# Notebook: an antibody Fv against a nucleotidyl transferase domain

Target, polymerase nucleotidyl transferase domain-containing protein: MTKIEKIKTRLREQVSYLKKQYHIKTLGIFGSYVRGEETPNSDLDILVEFESEYHFGLLTFCRLENYLSDLLGVQVDLVMKDSLKPKIGEQILSEVIYL

Starting antibody Fv and first parent, each chain numbered sequentially: VH: EVQLQQSGAELVKPGASVKLSCTASGFDYDDYLLHWVKQRPEQGLEWIGRIDTGKGTPKYDPKFQGKATITADTSSNTAYLQLSSLTSEDTAVYYCARIMSSSYWGQGTTLTVSS VL: DIVLTQSQKFMSTSVGDRVSVTCKASQNVFIALAWYQQKPGQSPKALIYSASIRQSGVPDRFTGSGSGTDFTLTISNVQSEDLAEYFCQQAGSFPRTFGGGTKLEIK

Computed backbone of the complex, before any changes:
């Protein structure tokens, strides 16, 4: 089983819990892991979109990122979908694998 | 099966340093986060820190800054915990572990600091 | 640091009983909480992660519940081999922290 398949399996086991508890609308994987270009130095890029009526601070975002890192056994770089810049955002959205 | 094999028991003098090892065997060495945990009967379990073995970067509980140094050698699938300026408070069992969905714990290494 | 409090240090029960071990976090850890079992003379063994998800190979009689600050490990139909210490661990914040443990005795 490849690294990306292990990661997808672990996330899929929890996606309903994560969405409910962190008020997540969509959750996806992108970047080098999706393209098969990852190295031991690579972070796992995760794209998150929160439900619009929820507000939470930087602390909650960092705690989610930290938790996902331990859950998946790799450093996670958590990225908010609504923070994407136009050109880079188009590339990310074209490759993202939603869970 | 994946296993975390730790180095053997250590008896050391106060003021010395010691380096404990944790070697992953089996197939699951592609998970990068490895944690070190200290256990004493009266103080329970204390998280020392973790290392991203791919990047070689550690993070520590502040109370272990300066006491503990966590390193890794990816070529040998081995992580290390170095403890410096040993005192009787460092007498404990030390575990390496992976946590959450891929939870595996080493067998523990007993460290005794005695004159 | 997030403090995890297990209010009962010792619990005594009988084979076939149902027992609940509690863990309270000083701050919201959402679902980032794990439960471990440590039998005498052994390394800790993971039972539950993400508050309620059972590790592979763990019997169905072990159930985790809760979120936020209040968490429970429930052992139904207790067996003699469940003689162990049980502790919680949070992964929501650095440093990672553990509960003080609850020793379960079987009569």
């Amino acid at each position: 089983m490849t690294k990306i398949e292990k990661i997808k399996t672990r996330l899929r086991e929890q996606v309903s819990y994560l969405k409910k508890q962190y008020h997540i609308k969509t959750l996806g994987i992108f970047g080098s892991y999706v393209r098969g270009e990852e190295t031991p130095n690579s972070d796992l890029d995760i794209l998150v979109e929160f439900e619009s009526e929820y507000h939470f601070g930087l602390l909650t975002f960092c705690r989610l990122e930290n938790y996902l890192s331990d859950l998946l056994g790799v450093q996670v770089d958590l990225v908010m979908k609504d923070s994407l810049k136009p050109k880079i955002g188009e590339q990310i959205l074209s490759e993202v694998i939603y869970l | 099966e994946v296993q975390l094999q730790q180095s053997g028991a250590e008896l050391v003098k106060p003021g010395a340093s010691v380096k404990l090892s944790c070697t992953a065997s089996g197939f699951d060495y592609d998970d990068y986060l490895l944690h070190w945990v200290k256990q004493r009967p009266e103080q329970g379990l204390e998280w020392i820190g973790r290392i991203d073995t791919g990047k070689g970067t550690p993070k520590y509980d502040p109370k272990f800054q300066g006491k503990a140094t966590i390193t890794a050698d990816t070529s040998s699938n081995t992580a290390y915990l170095q403890l410096s300026s040993l005192t009787s408070e460092d007498t404990a069992v030390y575990y390496c572990a992976r946590i959450m969905s891929s939870s595996y714990w080493g067998q523990g290494t007993t460290l005794t600091v005695s004159s | 640091d997030i403090v995890l409090t297990q209010s009962q240090k010792f619990m005594s029960t009988s084979v076939g009983d149902r027992v609940s071990v509690t863990c309270k976090a000083s701050q919201n850890v959402f679902i980032a909480l794990a439960w471990y079992q440590q039998k005498p003379g052994q390394s800790p063994k993971a039972l539950i992660y993400s508050a309620s998800i059972r590790q592979s190979g763990v019997p169905d009689r072990f159930t985790g519940s809760g979120s936020g600050t209040d968490f429970t490990l429930t052992i139904s139909n207790v067996q003699s081999e469940d003689l162990a210490e049980y502790f919680c661990q949070q992964a929501g914040s650095f440093p990672r922290t553990f509960g003080g443990g609850t020793k379960l005795e079987i009569k």

All structures and binding outcomes in these notes were computed; none was measured at the bench.

## Around target D70

The first variant carried light R96->I. In the parent, R96 sat in CDR-L3, where its side chain hydrogen-bonded to the backbone of target N66 and formed a salt bridge with target D70. The predicted binding call for R96->I against the target was no change, and the parent stayed. I96 made only slight contact with D70. Light S93 gained contact with target R63, while light N28 lost its backbone hydrogen bond to that residue. Heavy R50 also paired with D70, which may be why losing one positive charge was tolerated.

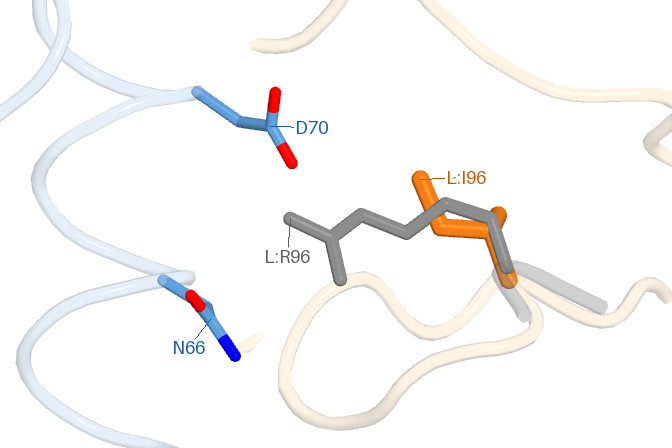
Close-up of light R96->I with target N66 and D70; the old side chain is gray, the new one orange and the target's residues blue. Here and below, any dashes link polar atoms that lie close in one sampled model; the text counts only contacts that most of the models share.

The next variant joined heavy L33->G + R50->F. L33, in CDR-H1, lay against target S69, G73 and V74 and shared a backbone-to-backbone hydrogen bond with G73. R50, in CDR-H2, formed a salt bridge with D70 and hydrogen-bonded to Q75. In silico, the pair should greatly lower affinity for the target, so the parent stayed. The model could not place the variant reliably, leaving no new contacts to read. The pair removed a nonpolar side chain and a positive charge facing D70; either loss could matter, and the test did not separate them.

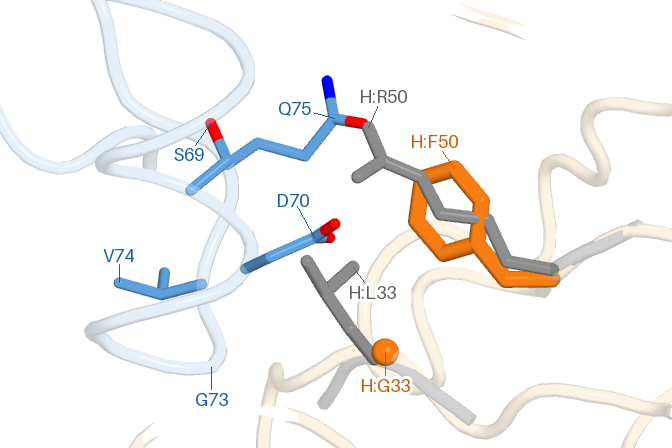
Close-up of heavy L33->G + R50->F, laid onto the earlier design's pose, with target S69, D70, G73, V74 and Q75.

Two CDR-H3 replacements followed together: heavy I99->R + M100->K. I99 rested against target D70, and M100 covered Y67, D70 and L71. Once both were introduced, the binder became a much weaker one by prediction, and the parent was kept. Again no dependable pose emerged. A plausible reason is that two charged side chains replaced nonpolar ones beside L71, and that the nearby acid did not make up for it. The two effects remained tangled.

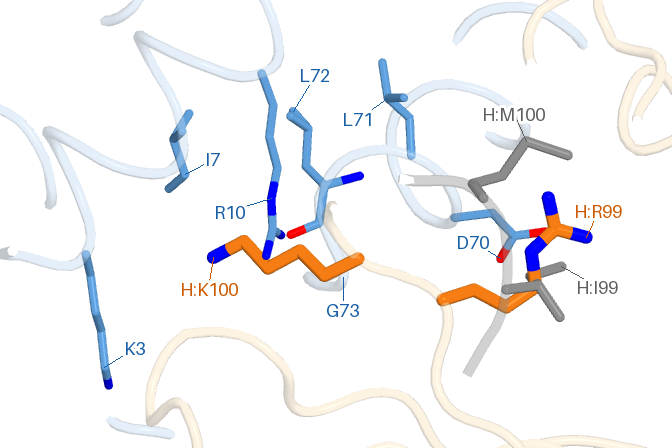
Close-up of heavy M100->K + I99->R, laid onto the earlier design's pose, with target K3, I7, R10, D70, L71, L72 and G73.

## Heavy CDR1 and CDR2 beside K3 and P40

This variant combined heavy D31->H with light F30->M. D31 had a salt bridge with target R10, while F30, in CDR-L1, contacted Y22 and T60. With the pair, predicted binding improved, and both replacements were carried into a new parent. H31 hydrogen-bonded to target K3 and Y33 and lay against P40; M30 kept Y22 but lost T60. Nearby, heavy Y29 gained contact with K3 and I7, and heavy D28 exchanged its salt bridge with K6 for a backbone hydrogen bond. Histidine, both polar and aromatic, plausibly suits a tyrosine and a proline, but the gain belonged to the pair.

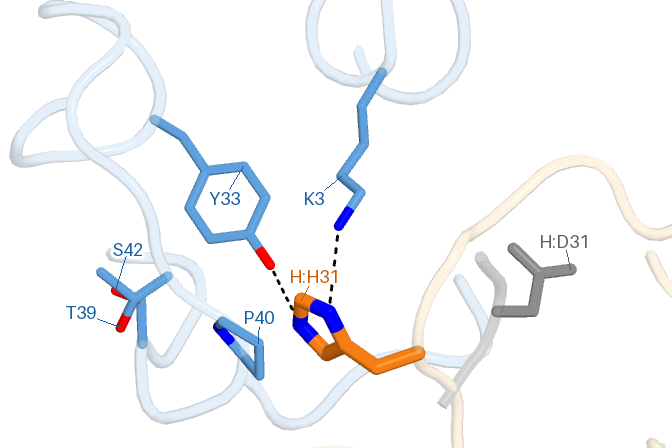
Close-up of heavy D31->H, with the old binder laid onto the new pose, and target K3, Y33, T39, P40 and S42.

Heavy G54->R came next, in CDR-H2. G54 had made only slight contact with target P40 and N41. Scoring of G54->R against the target placed it below the parent in predicted binding, so G54 was retained. This happened despite new contacts: R54's side chain hydrogen-bonded to Y33 and to the backbone of P40 and S42, and also lay against P40. Heavy D30 gained a salt bridge with R10. However, heavy D28 lost its backbone bond to K6, and heavy Y29 lost K3 and I7. The bulky arginine may have cost more in the neighboring loop than it earned locally.

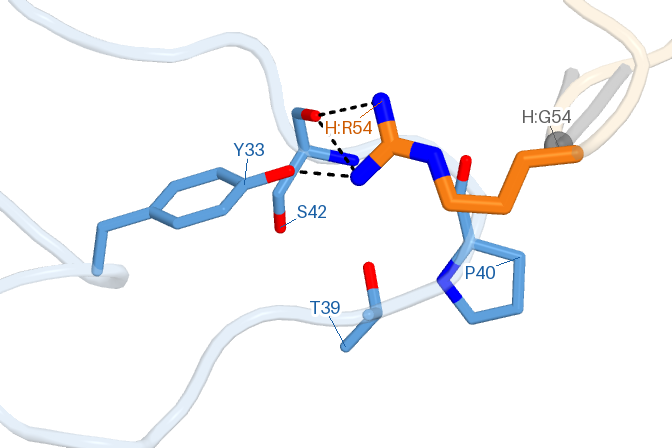
Close-up of heavy G54->R with target Y33, T39, P40 and S42.

## Light CDR2 and CDR3, and the heavy L33 site

A light-chain pair was then tried: S52->R in CDR-L2 + G92->A in CDR-L3. S52 had grazed target Y17, and G92 had grazed R63 and N66. S52->R + G92->A on the target: probable improvement, by prediction, and both entered the new parent. R52 now lay along Y17. A92 contacted R63, and its backbone hydrogen-bonded to N66. Larger side chains at two thinly filled spots offer a reasonable explanation, though the share owed to each was not resolved.

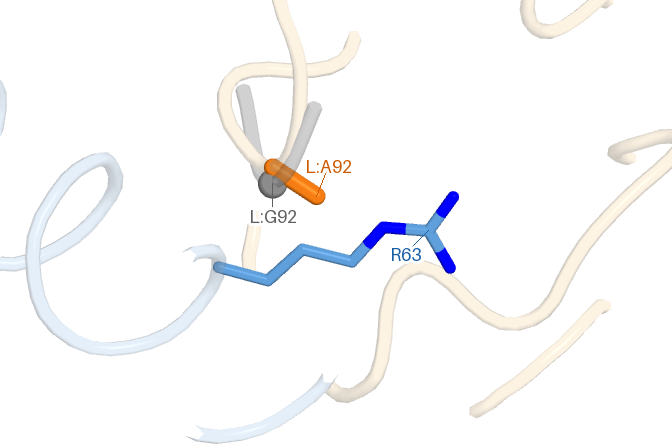
Close-up of light G92->A with target R63.

Heavy L33->V + light I53->V shortened two nonpolar side chains. L33 still held S69, G73 and V74, with its backbone bond to G73; I53, in CDR-L2, touched target Q14. The predicted binding call for the pair against the target was a large loss, and the parent stood. V33 kept G73, V74 and the backbone bond but lost S69, while V53 had no lasting partner. Heavy H35 gained a hydrogen bond to D70. Reduced nonpolar reach may have contributed, but the contacts did not fully explain so large a drop.

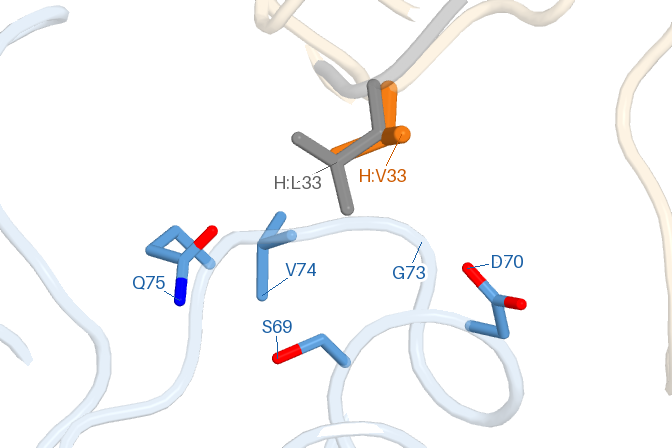
Close-up of heavy L33->V with target S69, D70, G73, V74 and Q75.

Heavy L33->F tested a larger side chain at the same site, where L33 met S69, G73 and V74. In silico, L33->F should not alter affinity for the target, and the parent was unchanged. F33 covered the same three residues plus Q75, but the backbone bond to G73 disappeared. Heavy D30 gained a salt bridge with R10, while H31 moved off P40. The wider aromatic surface may have offset the lost bond.

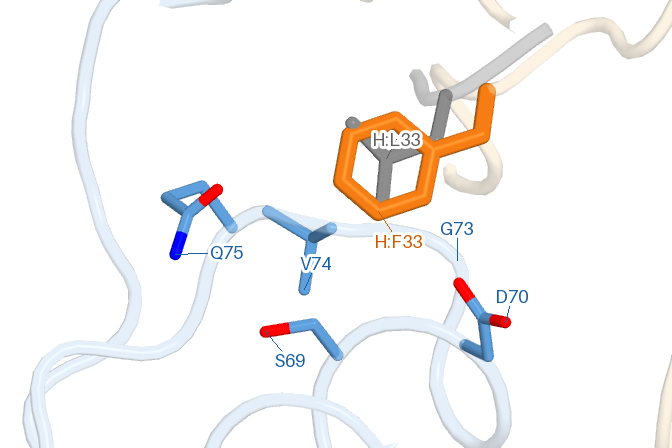
Close-up of heavy L33->F with target S69, D70, G73, V74 and Q75.

Light S50->L changed a small polar residue in CDR-L2. S50 hydrogen-bonded to target Q14 and Y67 and also lay against Y67. Once S50->L was introduced, the binder became a far weaker one by prediction, so serine stayed. L50 reached Q14, Y17, Y67 and L71, and its backbone hydrogen-bonded to Y17. Yet light I31 lost Y67, and A92 lost its backbone bond to N66. The larger side chain may have crowded this spot, disturbing its neighbors.

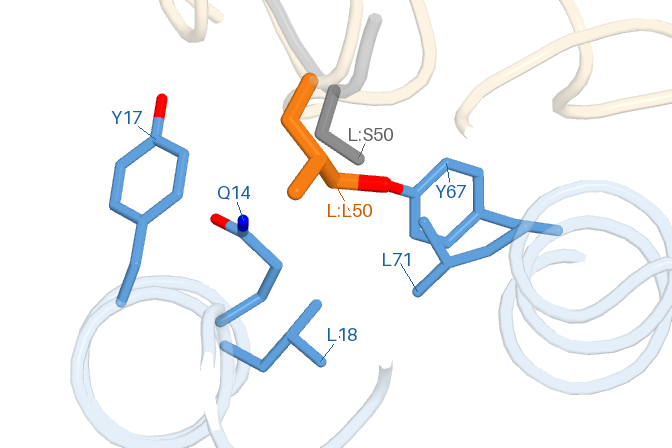
Close-up of light S50->L with target Q14, Y17, L18, Y67 and L71.

## Charged edges and light CDR2

Heavy K55->L + light R96->M replaced two positive residues. K55, in CDR-H2, formed a salt bridge with target D43 and lay against N41; R96 had its salt bridge with D70. With the pair, predicted binding weakened greatly, and neither replacement was kept. The model produced no reliable placement. Losing two positive charges opposite two acids is a plausible cause. R96->I alone had been level in an earlier parent, which casts some suspicion on K55->L without proving it responsible.

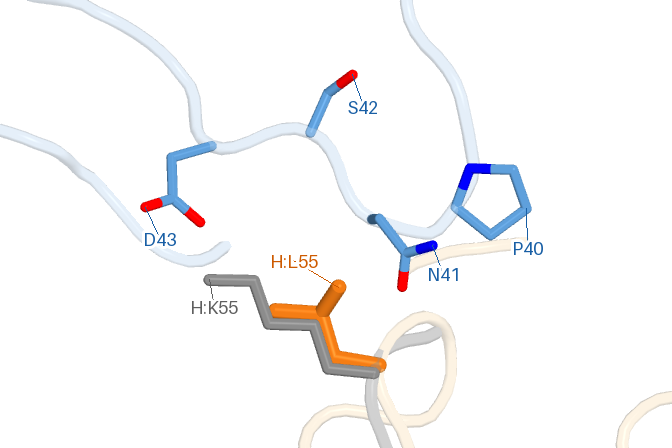
Close-up of heavy K55->L, laid onto the earlier design's pose, with target P40, N41, S42 and D43.

Light I53->Q returned to the residue contacting target Q14. Scoring of I53->Q placed it level with the parent in predicted binding, and I53 was retained. Q53 lay against Q14 much as isoleucine had. Glutamine is polar but still long enough to keep that contact, which may explain the tolerance.

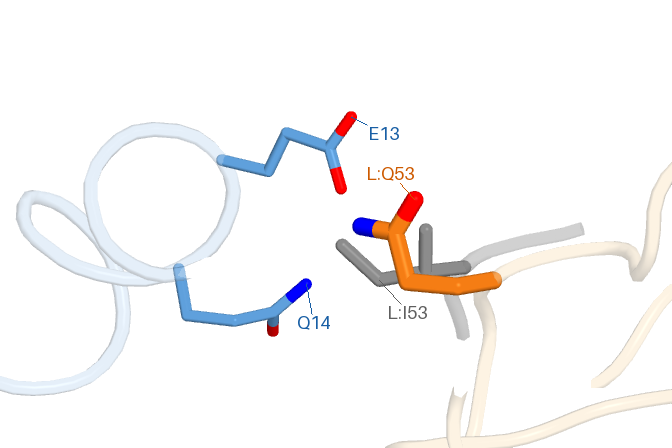
Close-up of light I53->Q with target E13 and Q14.

Light S50->Y put a large aromatic residue where serine hydrogen-bonded to Q14 and Y67. S50->Y on the target: probable impairment, and a large one by prediction; the parent remained. No trustworthy pose was available to show new contacts. Tyrosine retains a hydroxyl, so missing polarity alone is a poor explanation. Size is the likelier problem, in keeping with the S50->L result.

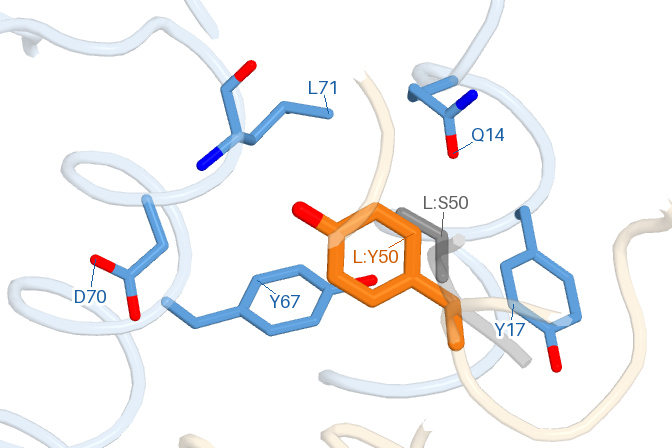
Close-up of light S50->Y with target Q14, Y17, Y67, D70 and L71.

## Heavy loops over R10, K6 and P40

Heavy S102->D introduced an acid in CDR-H3, where S102 had only brushed target R10. The predicted binding call for S102->D against the target was no change, and serine stayed. D102 lay against R10 and formed a salt bridge with it, as opposite charges can. Meanwhile, heavy D28 lost its contact with K6. That loss may have offset the gain, but the contacts left the balance uncertain.

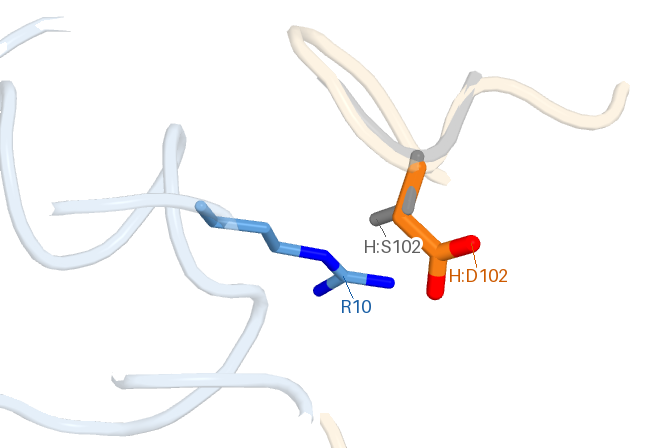
Close-up of heavy S102->D with target R10.

The next variant paired heavy L33->Q + G54->R. L33 held S69, G73 and V74, while G54 only skimmed P40 and N41. In silico, the pair should greatly lower affinity for the target, and the parent stayed. Q33 contacted only G73, and R54 only P40. Heavy Y32 picked up V74 and a backbone-to-backbone bond with G73, but H31 lost P40. A polar side chain probably suits the surface beside V74 less well than leucine, though G54->R may have added to the damage.

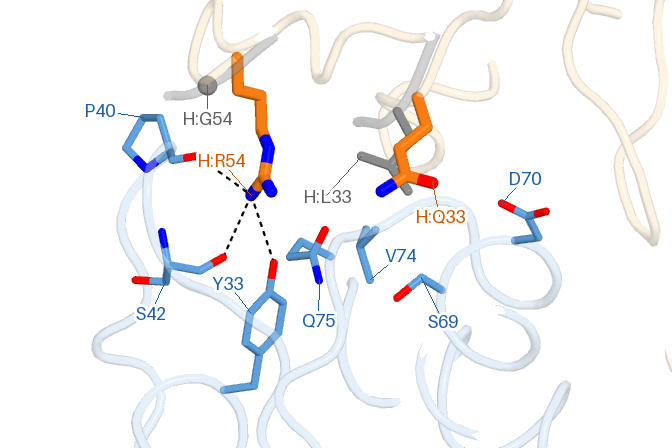
Close-up of heavy L33->Q + G54->R with target Y33, P40, S42, S69, D70, V74 and Q75.

Heavy D28->E + light N28->E tested both CDR1 loops. Heavy D28 touched target K6 and formed a salt bridge with it; light N28 used its backbone to hydrogen-bond to R63. Once both were introduced, the binder became neither tighter nor weaker by prediction, and the parent stayed. Heavy E28 remained against K6 without the salt bridge, and light E28 kept the backbone bond. Such a bond does not depend directly on the side chain, which may help explain the tolerance on the light side.

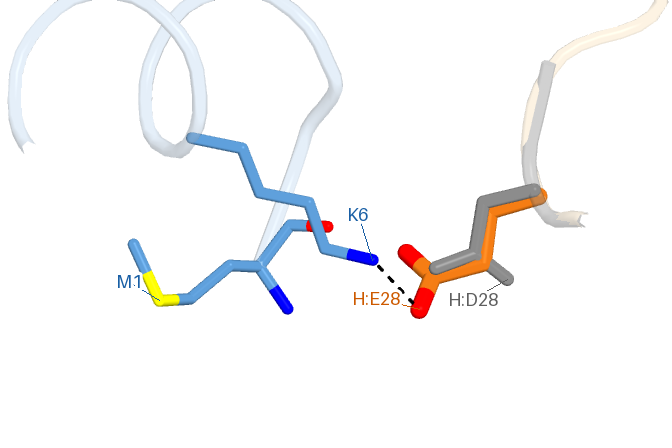
Close-up of heavy D28->E with target M1 and K6.

Heavy D52->V + G54->L brought nonpolar side chains into CDR-H2. D52 sat near the like-charged target D43, and G54 only grazed P40 and N41. With the pair, predicted binding weakened, and the parent was retained. V52 made slight contact with Q75, while L54 lay against P40. The contacts did not explain the loss: a possible repulsion had gone and a contact had been added.

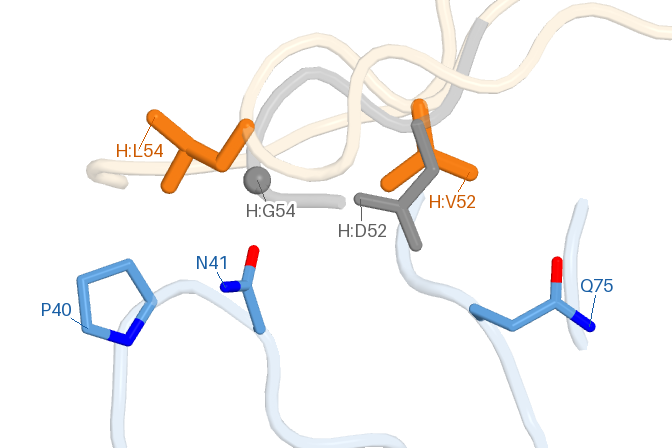
Close-up of heavy G54->L + D52->V with target P40, N41 and Q75.

Heavy L33->F + G54->R combined two replacements seen before, at the S69–V74 surface and beside P40. Scoring of the pair against the target placed it below the parent in predicted binding, so neither was adopted. F33 again covered S69, G73, V74 and Q75. R54's side chain hydrogen-bonded to Y33 and to the backbone of T39 and P40, and lay against P40. H31 left P40 for G73 and L72. Because L33->F alone had been level, R54 was the likelier burden, perhaps through its bulk.

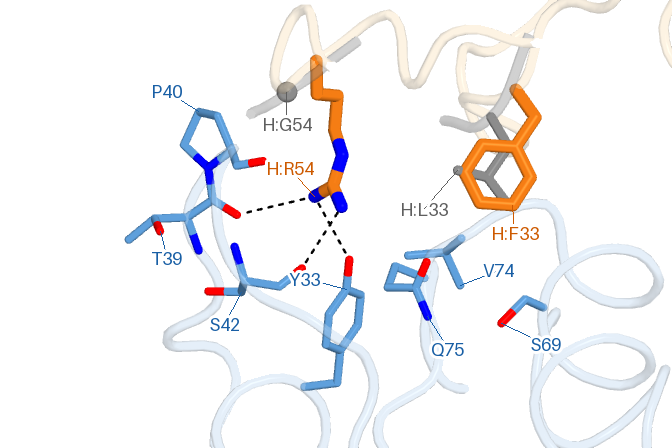
Close-up of heavy L33->F + G54->R with target Y33, T39, P40, S42, S69, V74 and Q75.

## Light CDR3 at D70

Light R96->Y replaced the arginine that formed a salt bridge with target D70. R96->Y on the target: probable improvement, by prediction, and Y96 entered the parent. Y96 hydrogen-bonded to D70 and lay against it. Heavy L33 also reached D70, heavy H35 gained a hydrogen bond to it, and light S93 contacted R63; light A91 lost D70. Tyrosine plausibly worked by joining a polar group to a broad aromatic surface, while R50 still supplied positive charge.

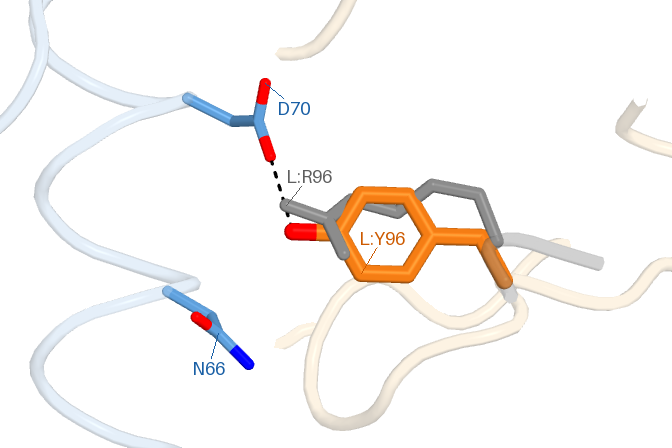
Close-up of light R96->Y with target N66 and D70.

This last parent was the best design overall, predicted to bind far better than the starting antibody. It carried heavy D31->H and light F30->M, S52->R, G92->A and R96->Y.

Final design: VH: EVQLQQSGAELVKPGASVKLSCTASGFDYDHYLLHWVKQRPEQGLEWIGRIDTGKGTPKYDPKFQGKATITADTSSNTAYLQLSSLTSEDTAVYYCARIMSSSYWGQGTTLTVSS VL: DIVLTQSQKFMSTSVGDRVSVTCKASQNVMIALAWYQQKPGQSPKALIYSARIRQSGVPDRFTGSGSGTDFTLTISNVQSEDLAEYFCQQAASFPYTFGGGTKLEIK

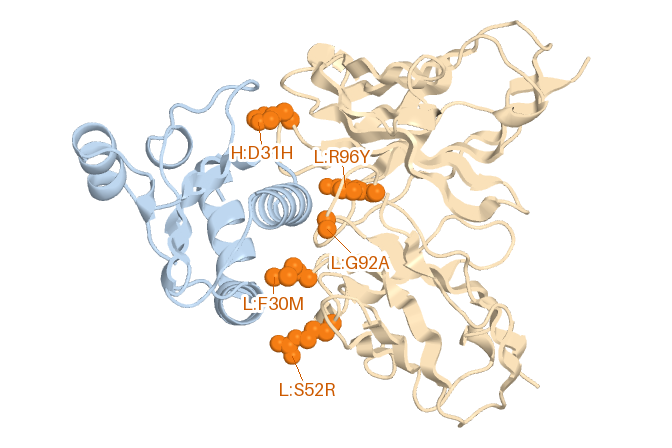
The whole final complex, with the target pale blue, the binder pale orange and the side chains that differ from the start shown as orange spheres.

## What this target favors in a binder

The predictions center on target D70. They favor tyrosine at light 96, which outdid arginine, while isoleucine merely matched it. Heavy R50 supplies a positive partner, though its only test was shared with L33->G. Beside D70, nonpolar I99 and M100 look preferable to the charged pair tried there.

At heavy 33, a sizeable nonpolar side chain suits S69, G73 and V74: leucine and phenylalanine were level, while glycine, valine and glutamine appeared only in losing pairs. Light 50 gives the clearest warning, since both leucine and tyrosine were much worse than small, polar serine. Heavy 54 is best left as glycine; arginine failed alone, and its extra contacts did not rescue it.

Around the edges, K55 opposite D43 is worth keeping, though its test was also shared. Histidine at heavy 31, arginine at light 52 and alanine at light 92 came with predicted gains, but only in pairs. Light 53 and heavy 102 tolerated the single changes tried. The broader lesson is to match charge and size to each site, and not to assume that an added contact means better binding.